The target is the DUF2188 domain-containing protein of Baekduia soli.

Target sequence: MAGAPGRRYRRTMTGHPSVLHVSPGHDGAWVVADDEDRDTQLSRHADASEALRVATERLRRHGGGEVLVHDRYHHVHPHRCAGRV

Starting nanobody, numbered sequentially: QVQLVESGGGVVQTGDSLMLSCTVSGHISSDNALGWFRQTPRKQREFVAAILWEVGIEIYGNSVKGRFTVSRDNAKNMVYLRMNSLKPEDTAVYFCAVQLKWNGNSSDPSSYDYWGQGTQVTVSS

The two are predicted to dock like this:
Amino acid sequence: MAGAPGRRYRRTMTGHPSVLHVSPGHDGAWVVADDEDRDTQLSRHADASEALRVATERLRRHGGGEVLVHDRYHHVHPHRCAGRV
Amino acid sequence: QVQLVESGGGVVQTGDSLMLSCTVSGHISSDNALGWFRQTPRKQREFVAAILWEVGIEIYGNSVKGRFTVSRDNAKNMVYLRMNSLKPEDTAVYFCAVQLKWNGNSSDPSSYDYWGQGTQVTVSS
Repeated sequence: MAGAPGRRYRRTMTGHPSVLHVSPGHDGAWVVADDEDRDTQLSRHADASEALRVATERLRRHGGGEVLVHDRYHHVHPHRCAGRV
Repeated sequence: QVQLVESGGGVVQTGDSLMLSCTVSGHISSDNALGWFRQTPRKQREFVAAILWEVGIEIYGNSVKGRFTVSRDNAKNMVYLRMNSLKPEDTAVYFCAVQLKWNGNSSDPSSYDYWGQGTQVTVSS
């Protein structure tokens, strides 16, 4: 199997997401979502810190990846998470 | 009760690097964000960078992205701002600040609960 040159894989070999979004909802909650399925909430949290911790730990547990953090001005801040060894 | 003390300011030349430190005393929680702001005379404080204490996510203002790096040392309760490729436009008083509960707003000074006294950075031509 050959991928296109320069293509980044968005999932690990086990099918877990390698890019997650953490974004504020209109109701004050924070939502963790898969980059490839933004409409499906993987989890919801009352606090931003909890959402960030869950997202980063999920990536660390499954080979690493990137968290895309959306602030309240709609800017996106990428954060790379190394996988556990 | 959080107290912040900046250090490391000084006079440098265009193109130099400088590292600022912020000592944080008091209780730091996982919800905290630590920010760096700067202010010149006659201007409002400008957001420079922030770091989310527990997870270490770094957020940068547009004017410094690619040149400045924010970091922290949890064991020492320290936050750092490494400034590379300094320009005269970076001349300012630099403030460390803490937001007790980050909620998606890093750039508004009014969202920060405690402030340091500031340290002067002067970049000569």

All structures and binding outcomes here come from prediction rather than experiment.

## Mutant 1

The starting nanobody, the first reference, receives D31E, G56S and K101T. D31 hydrogen-bonds to target S49, G56 grazes target H79, and K101 forms a salt bridge with target D47. The swaps make predicted binding much weaker. No reliable pose emerges, possibly because the salt bridge is lost.

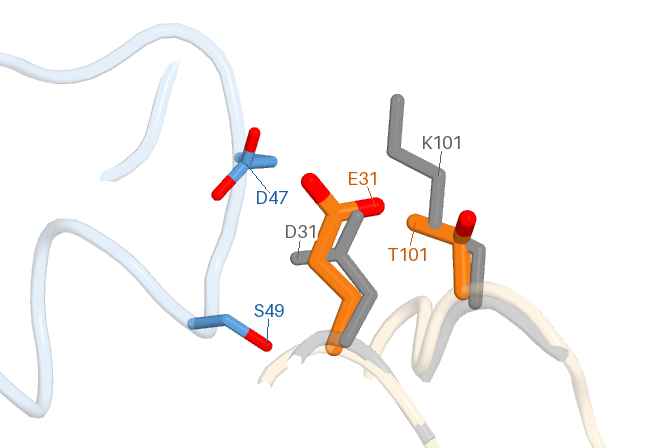
D31E and K101T with target D47 and S49 (old side chains gray, new orange, target blue). In every panel, a dashed line is a polar contact in that particular model; a bond that most other predictions lack is treated as absent in the text.

## Mutant 2

D31N alters the partner of target S49, I57M the CDR2 residue against target L52, V69 and H79, and I59V the one against target H77. The modelled interface is plausibly as stable as before, and the reference stays. M57 adds target H77 and V59 keeps it, but lost hydrogen bonds to target S49, R72 and Y73 may offset the gain.

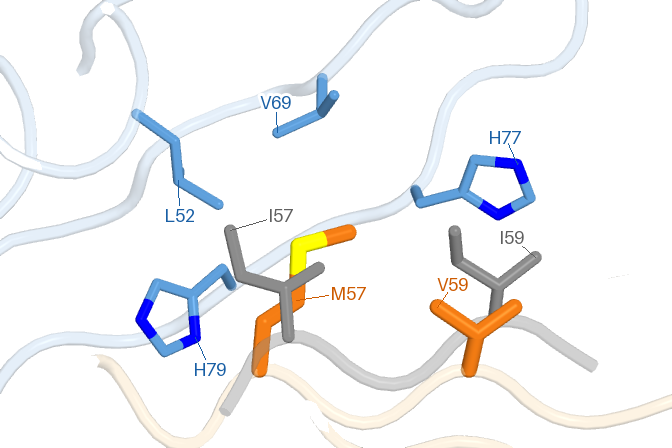
I57M and I59V with target L52, V69, H77 and H79.

## Mutant 3

Here L52I and G104K are examined. Binder L52 skims target L52, while G104 in CDR3 hydrogen-bonds to target R72, backbone to backbone. Predicted binding is greatly diminished. No convincing complex forms, perhaps because this close approach leaves no room for lysine.

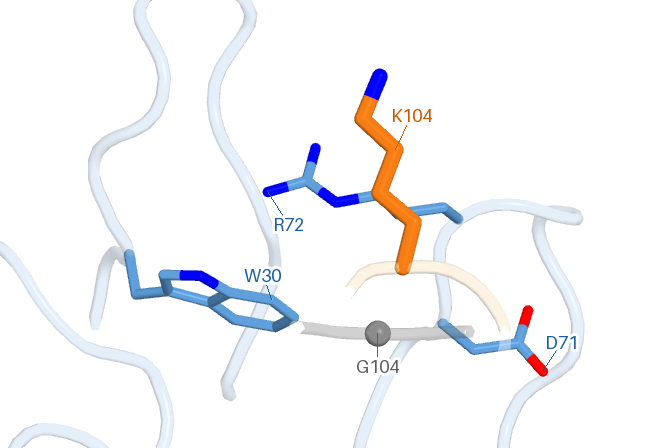
G104K overlaid on the reference pose, with target W30, D71 and R72.

## Mutant 4

D31E and G56D alter the residues facing target S49 and H79, and N105T replaces a hydrogen-bond partner of target Y73. This mutant is expected to bind less avidly than the reference. T105 touches Y73 without the bond, and E31 brings its negative charge near target D47; either could contribute.

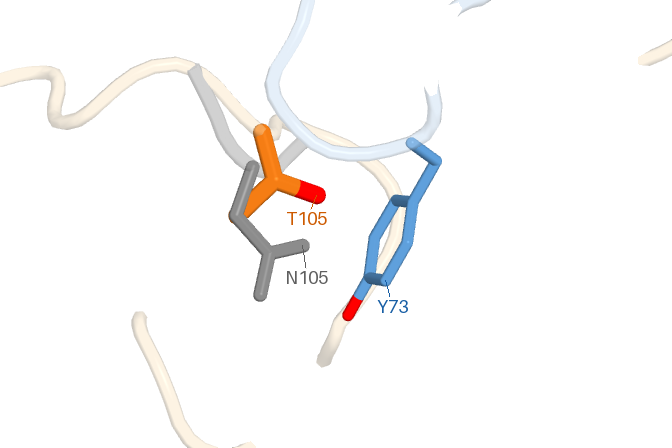
N105T with target Y73.

## Mutant 5

V55T, G56L and W102Q come together. V55 rests on target L52, G56 borders target H79, and W102 lies against target W30, A48, L52 and V69. The prediction is a large regression from the reference. No dependable pose remains, and polar glutamine probably suits this hydrophobic patch poorly, although its effect is not isolated.

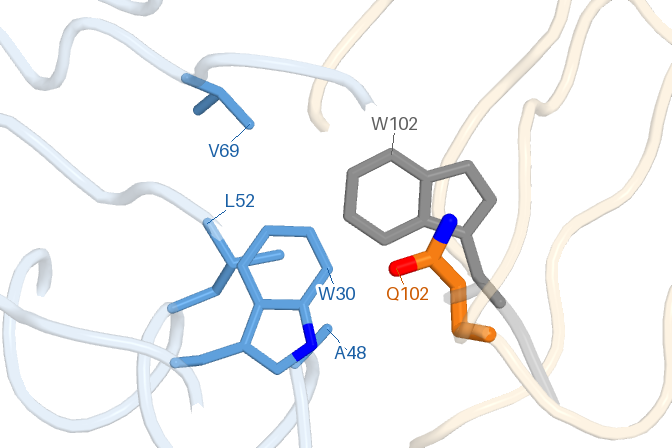
W102Q overlaid on the reference pose, with target W30, A48, L52 and V69.

## Mutant 6

G56R and E58P change marginal contacts with target H79 and H77, while N103P replaces a residue hydrogen-bonded to target W30 and R72. The swaps are predicted to leave the nanobody far less able to bind. It finds no settled placement, and either proline could distort its loop.

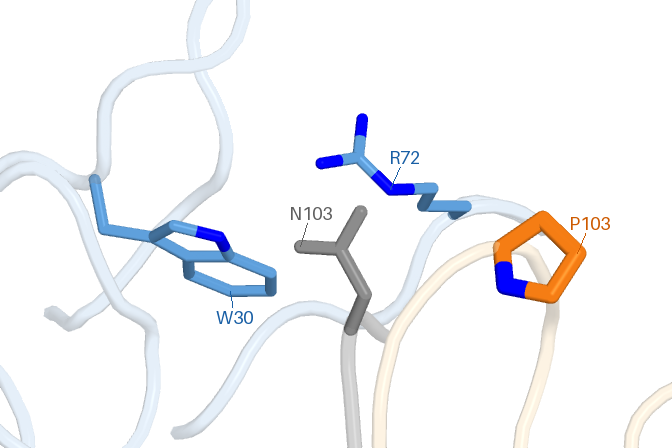
N103P overlaid on the reference pose, with target W30 and R72.

## Mutant 7

E54G and S107N alter residues that brush target R53 and Y73, and G104V replaces the glycine bonded to target R72. The swaps make computed binding much weaker. No credible pose results, with crowding at binder position 104 again a possible cause.

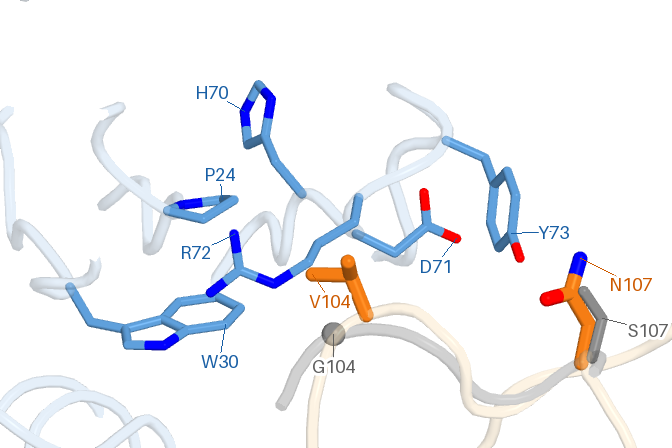
G104V and S107N overlaid on the reference pose, with target W30, D71, R72 and Y73.

## Mutant 8

G104N alone replaces the backbone partner of target R72. The modelled interface is plausibly far less stable. The nanobody cannot be placed reliably, which suggests that this position needs the small size or backbone freedom of glycine.

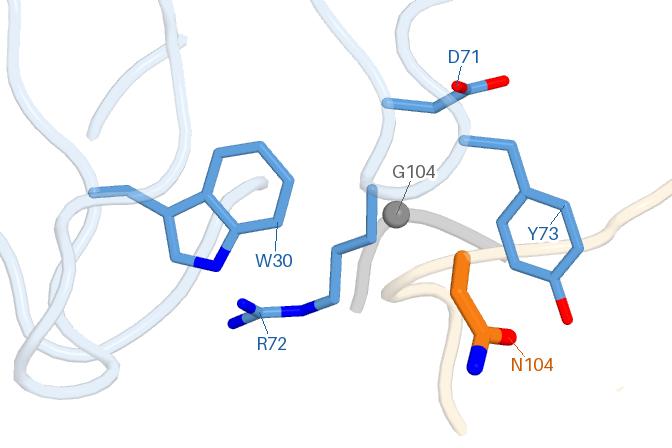
G104N with target W30, D71, R72 and Y73.

## Mutant 9

Here S30H, I59S and G104Y are examined. S30 skims target S49, I59 leans on target H77, and G104 bonds to target R72. Predicted binding is sharply diminished. The pose is uncertain, and losing the glycine may be explanation enough.

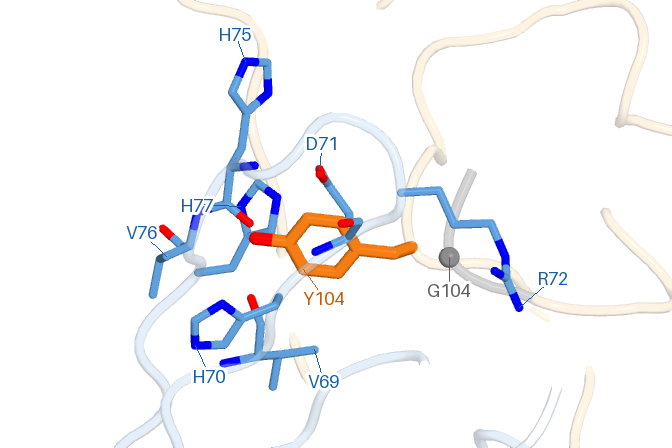
G104Y overlaid on the reference pose, with target V69, D71, R72 and H77.

## Mutant 10

G56S and G104L replace the glycines beside target H79 and R72. This mutant is expected to bind far less avidly than the reference. It lacks a trustworthy pose, like the other G104 mutants, consistent with a steric or conformational limit there.

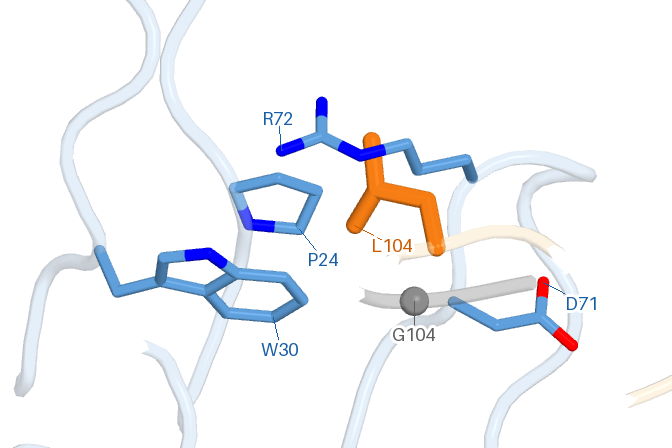
G104L overlaid on the reference pose, with target P24, W30, D71 and R72.

## Mutant 11

I57F changes the residue against target L52, V69 and H79, and N105D the one hydrogen-bonded to target Y73. The prediction is an improvement, and this mutant becomes the reference. F57 also reaches target H77, from which binder I59 eases away, while D105 keeps the bond. Broader packing may help, as may an acid near target R72, but the two cannot be separated.

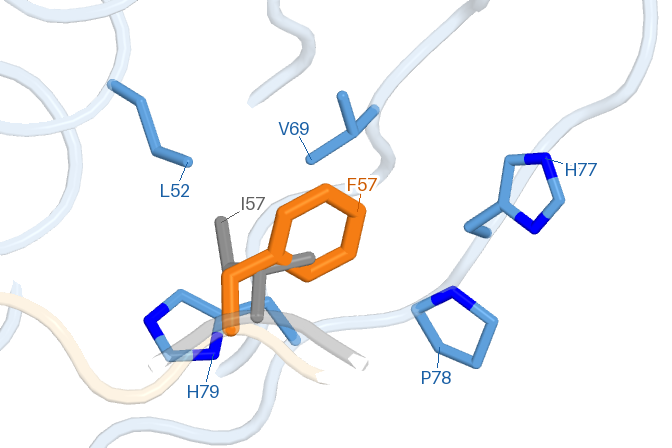
I57F with target L52, V69, H77, P78 and H79.

## Mutant 12

I59H, K101H and W102L alter a faint contact with target H77, the salt bridge to target D47, and the ring covering target A48, S49, L52 and V69. They are predicted to leave the nanobody far less able to bind. No clear pose survives, perhaps because leucine covers less surface and histidine is mostly uncharged.

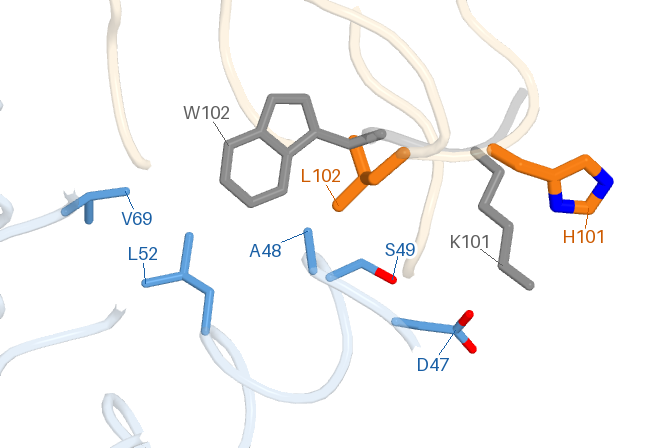
W102L and K101H overlaid on the reference pose, with target D47, A48, S49, L52 and V69.

## Mutant 13

N103Y replaces a residue that makes a backbone hydrogen bond to target R72. The swap makes predicted binding much weaker. Y103 loses the bond and only grazes target W30 and R72, suggesting that the ring fits this part of CDR3 poorly.

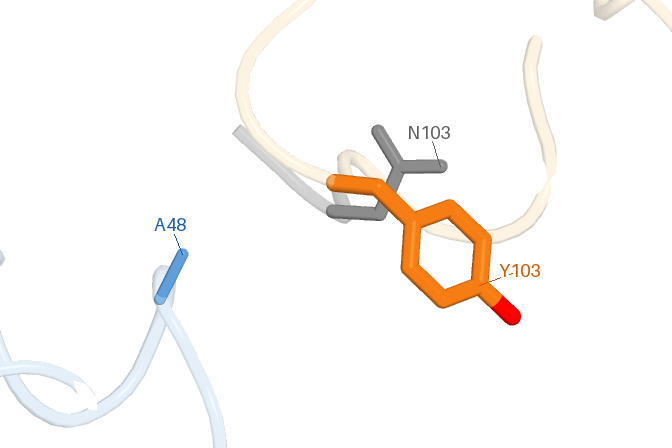
N103Y with target A48.

## Mutant 14

F57L replaces the ring lying on target L52, V69, H77 and H79. The modelled interface is plausibly more stable, and L57 enters the reference. Leucine gives up target L52, but binder I59 regains target H77 and binder W102 regains target W30. Neighbouring side chains may settle better around the smaller residue.

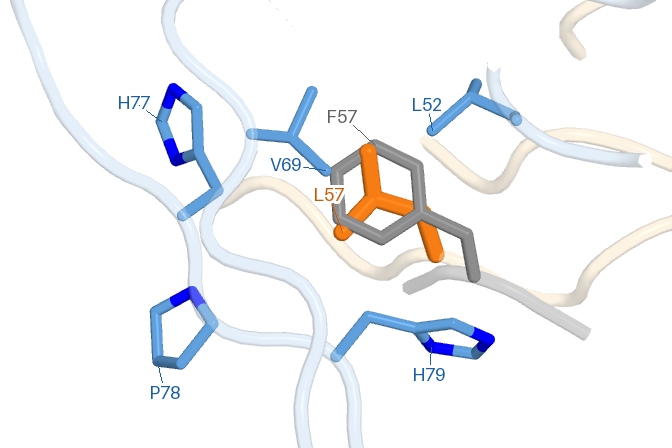
F57L with target L52, V69, H77, P78 and H79.

## Mutant 15

Here L52V, L57F and S107D are examined. Binder L52 and S107 lightly touch target L52 and Y73, respectively, and L57 sits on target V69, H77 and H79. Predicted binding is enhanced, and all three swaps pass into the reference. V52 and F57 both press on target L52, binder V55 gains target R53 and T56, and D107 has no persistent contact. Since leucine was previously preferred at 57, the value of phenylalanine may depend on its neighbours, or the other swaps may supply the gain.

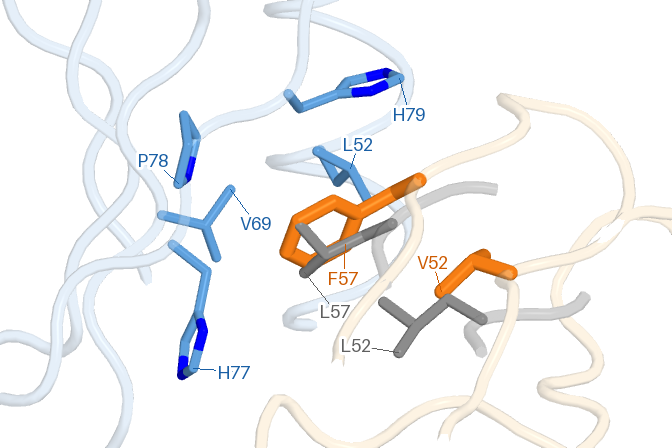
Binder L57F and L52V with target L52, V69, H77 and H79.

## Mutant 16

N103L replaces an asparagine that now only brushes target W30, A48 and R72. This mutant is expected to bind far less avidly than the reference. Leucine makes the same faint contacts, so these do not explain the loss; asparagine may support the loop's shape.

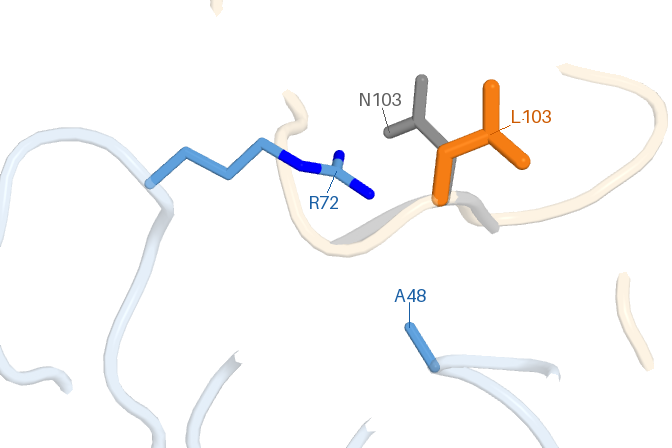
N103L with target A48 and R72.

## Mutant 17

D105G removes an acid that now forms a salt bridge and a hydrogen bond with target R72, close to target D71. The prediction is essentially no change, and the reference keeps D105. G105 scarcely meets R72, but binder G104 recovers its backbone bond to it. This, with relief of repulsion from D71, may compensate.

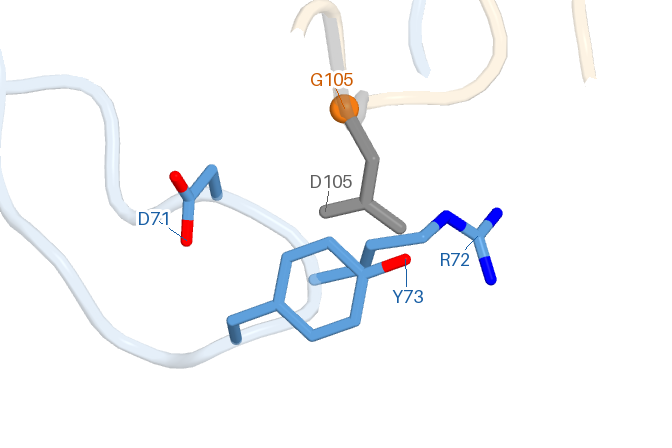
D105G with target D71, R72 and Y73.

## Mutant 18

K101Y replaces the lysine paired with target D47. The swap is predicted to leave the nanobody less able to bind, and is not kept. Y101 hydrogen-bonds to D47 and touches target S49, while binder V52 slips off target L52. A neutral hydrogen bond seems an incomplete substitute for the charge pair.

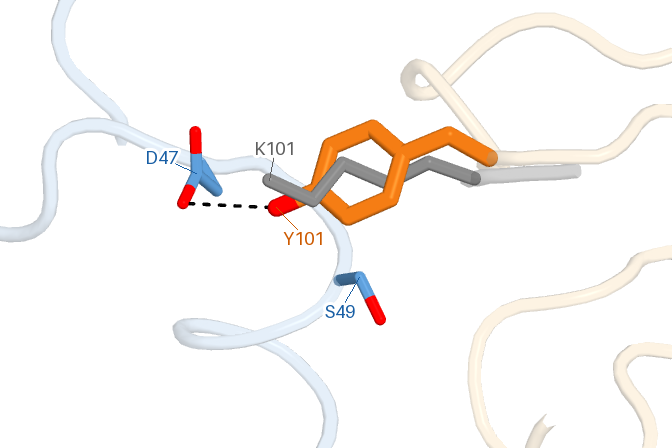
K101Y with target D47 and S49.

## The resulting design

The best design is mutant 15, which differs from the start by L52V, I57F, N105D and S107D. It is predicted to bind far better than the starting nanobody, through a confidently modelled interface.

Final sequence: QVQLVESGGGVVQTGDSLMLSCTVSGHISSDNALGWFRQTPRKQREFVAAIVWEVGFEIYGNSVKGRFTVSRDNAKNMVYLRMNSLKPEDTAVYFCAVQLKWNGDSDDPSSYDYWGQGTQVTVSS

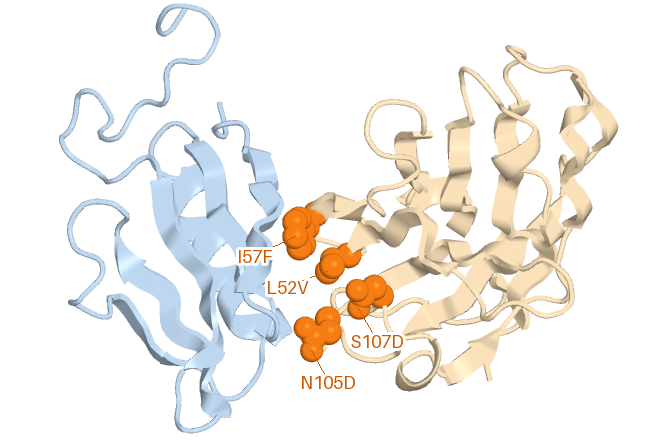
The final complex, with the target pale blue, the binder pale orange and side chains that differ from the start as orange spheres.

The predictions favor hydrophobic cover over target L52, V69, H77 and H79, supplied by binder V52, V55, I59, phenylalanine or leucine at 57, and W102. Both mutants lacking that tryptophan fare very poorly, although each carries other swaps.

In CDR3 they also favor lysine at 101 opposite target D47, asparagine at 103, and glycine at 104 beside the backbone of target R72. Binder position 105 is more permissive, with aspartate and glycine performing alike. The changes they most clearly discourage are a side chain at 104, a bulky hydrophobic residue at 103, and loss of the positive charge at 101.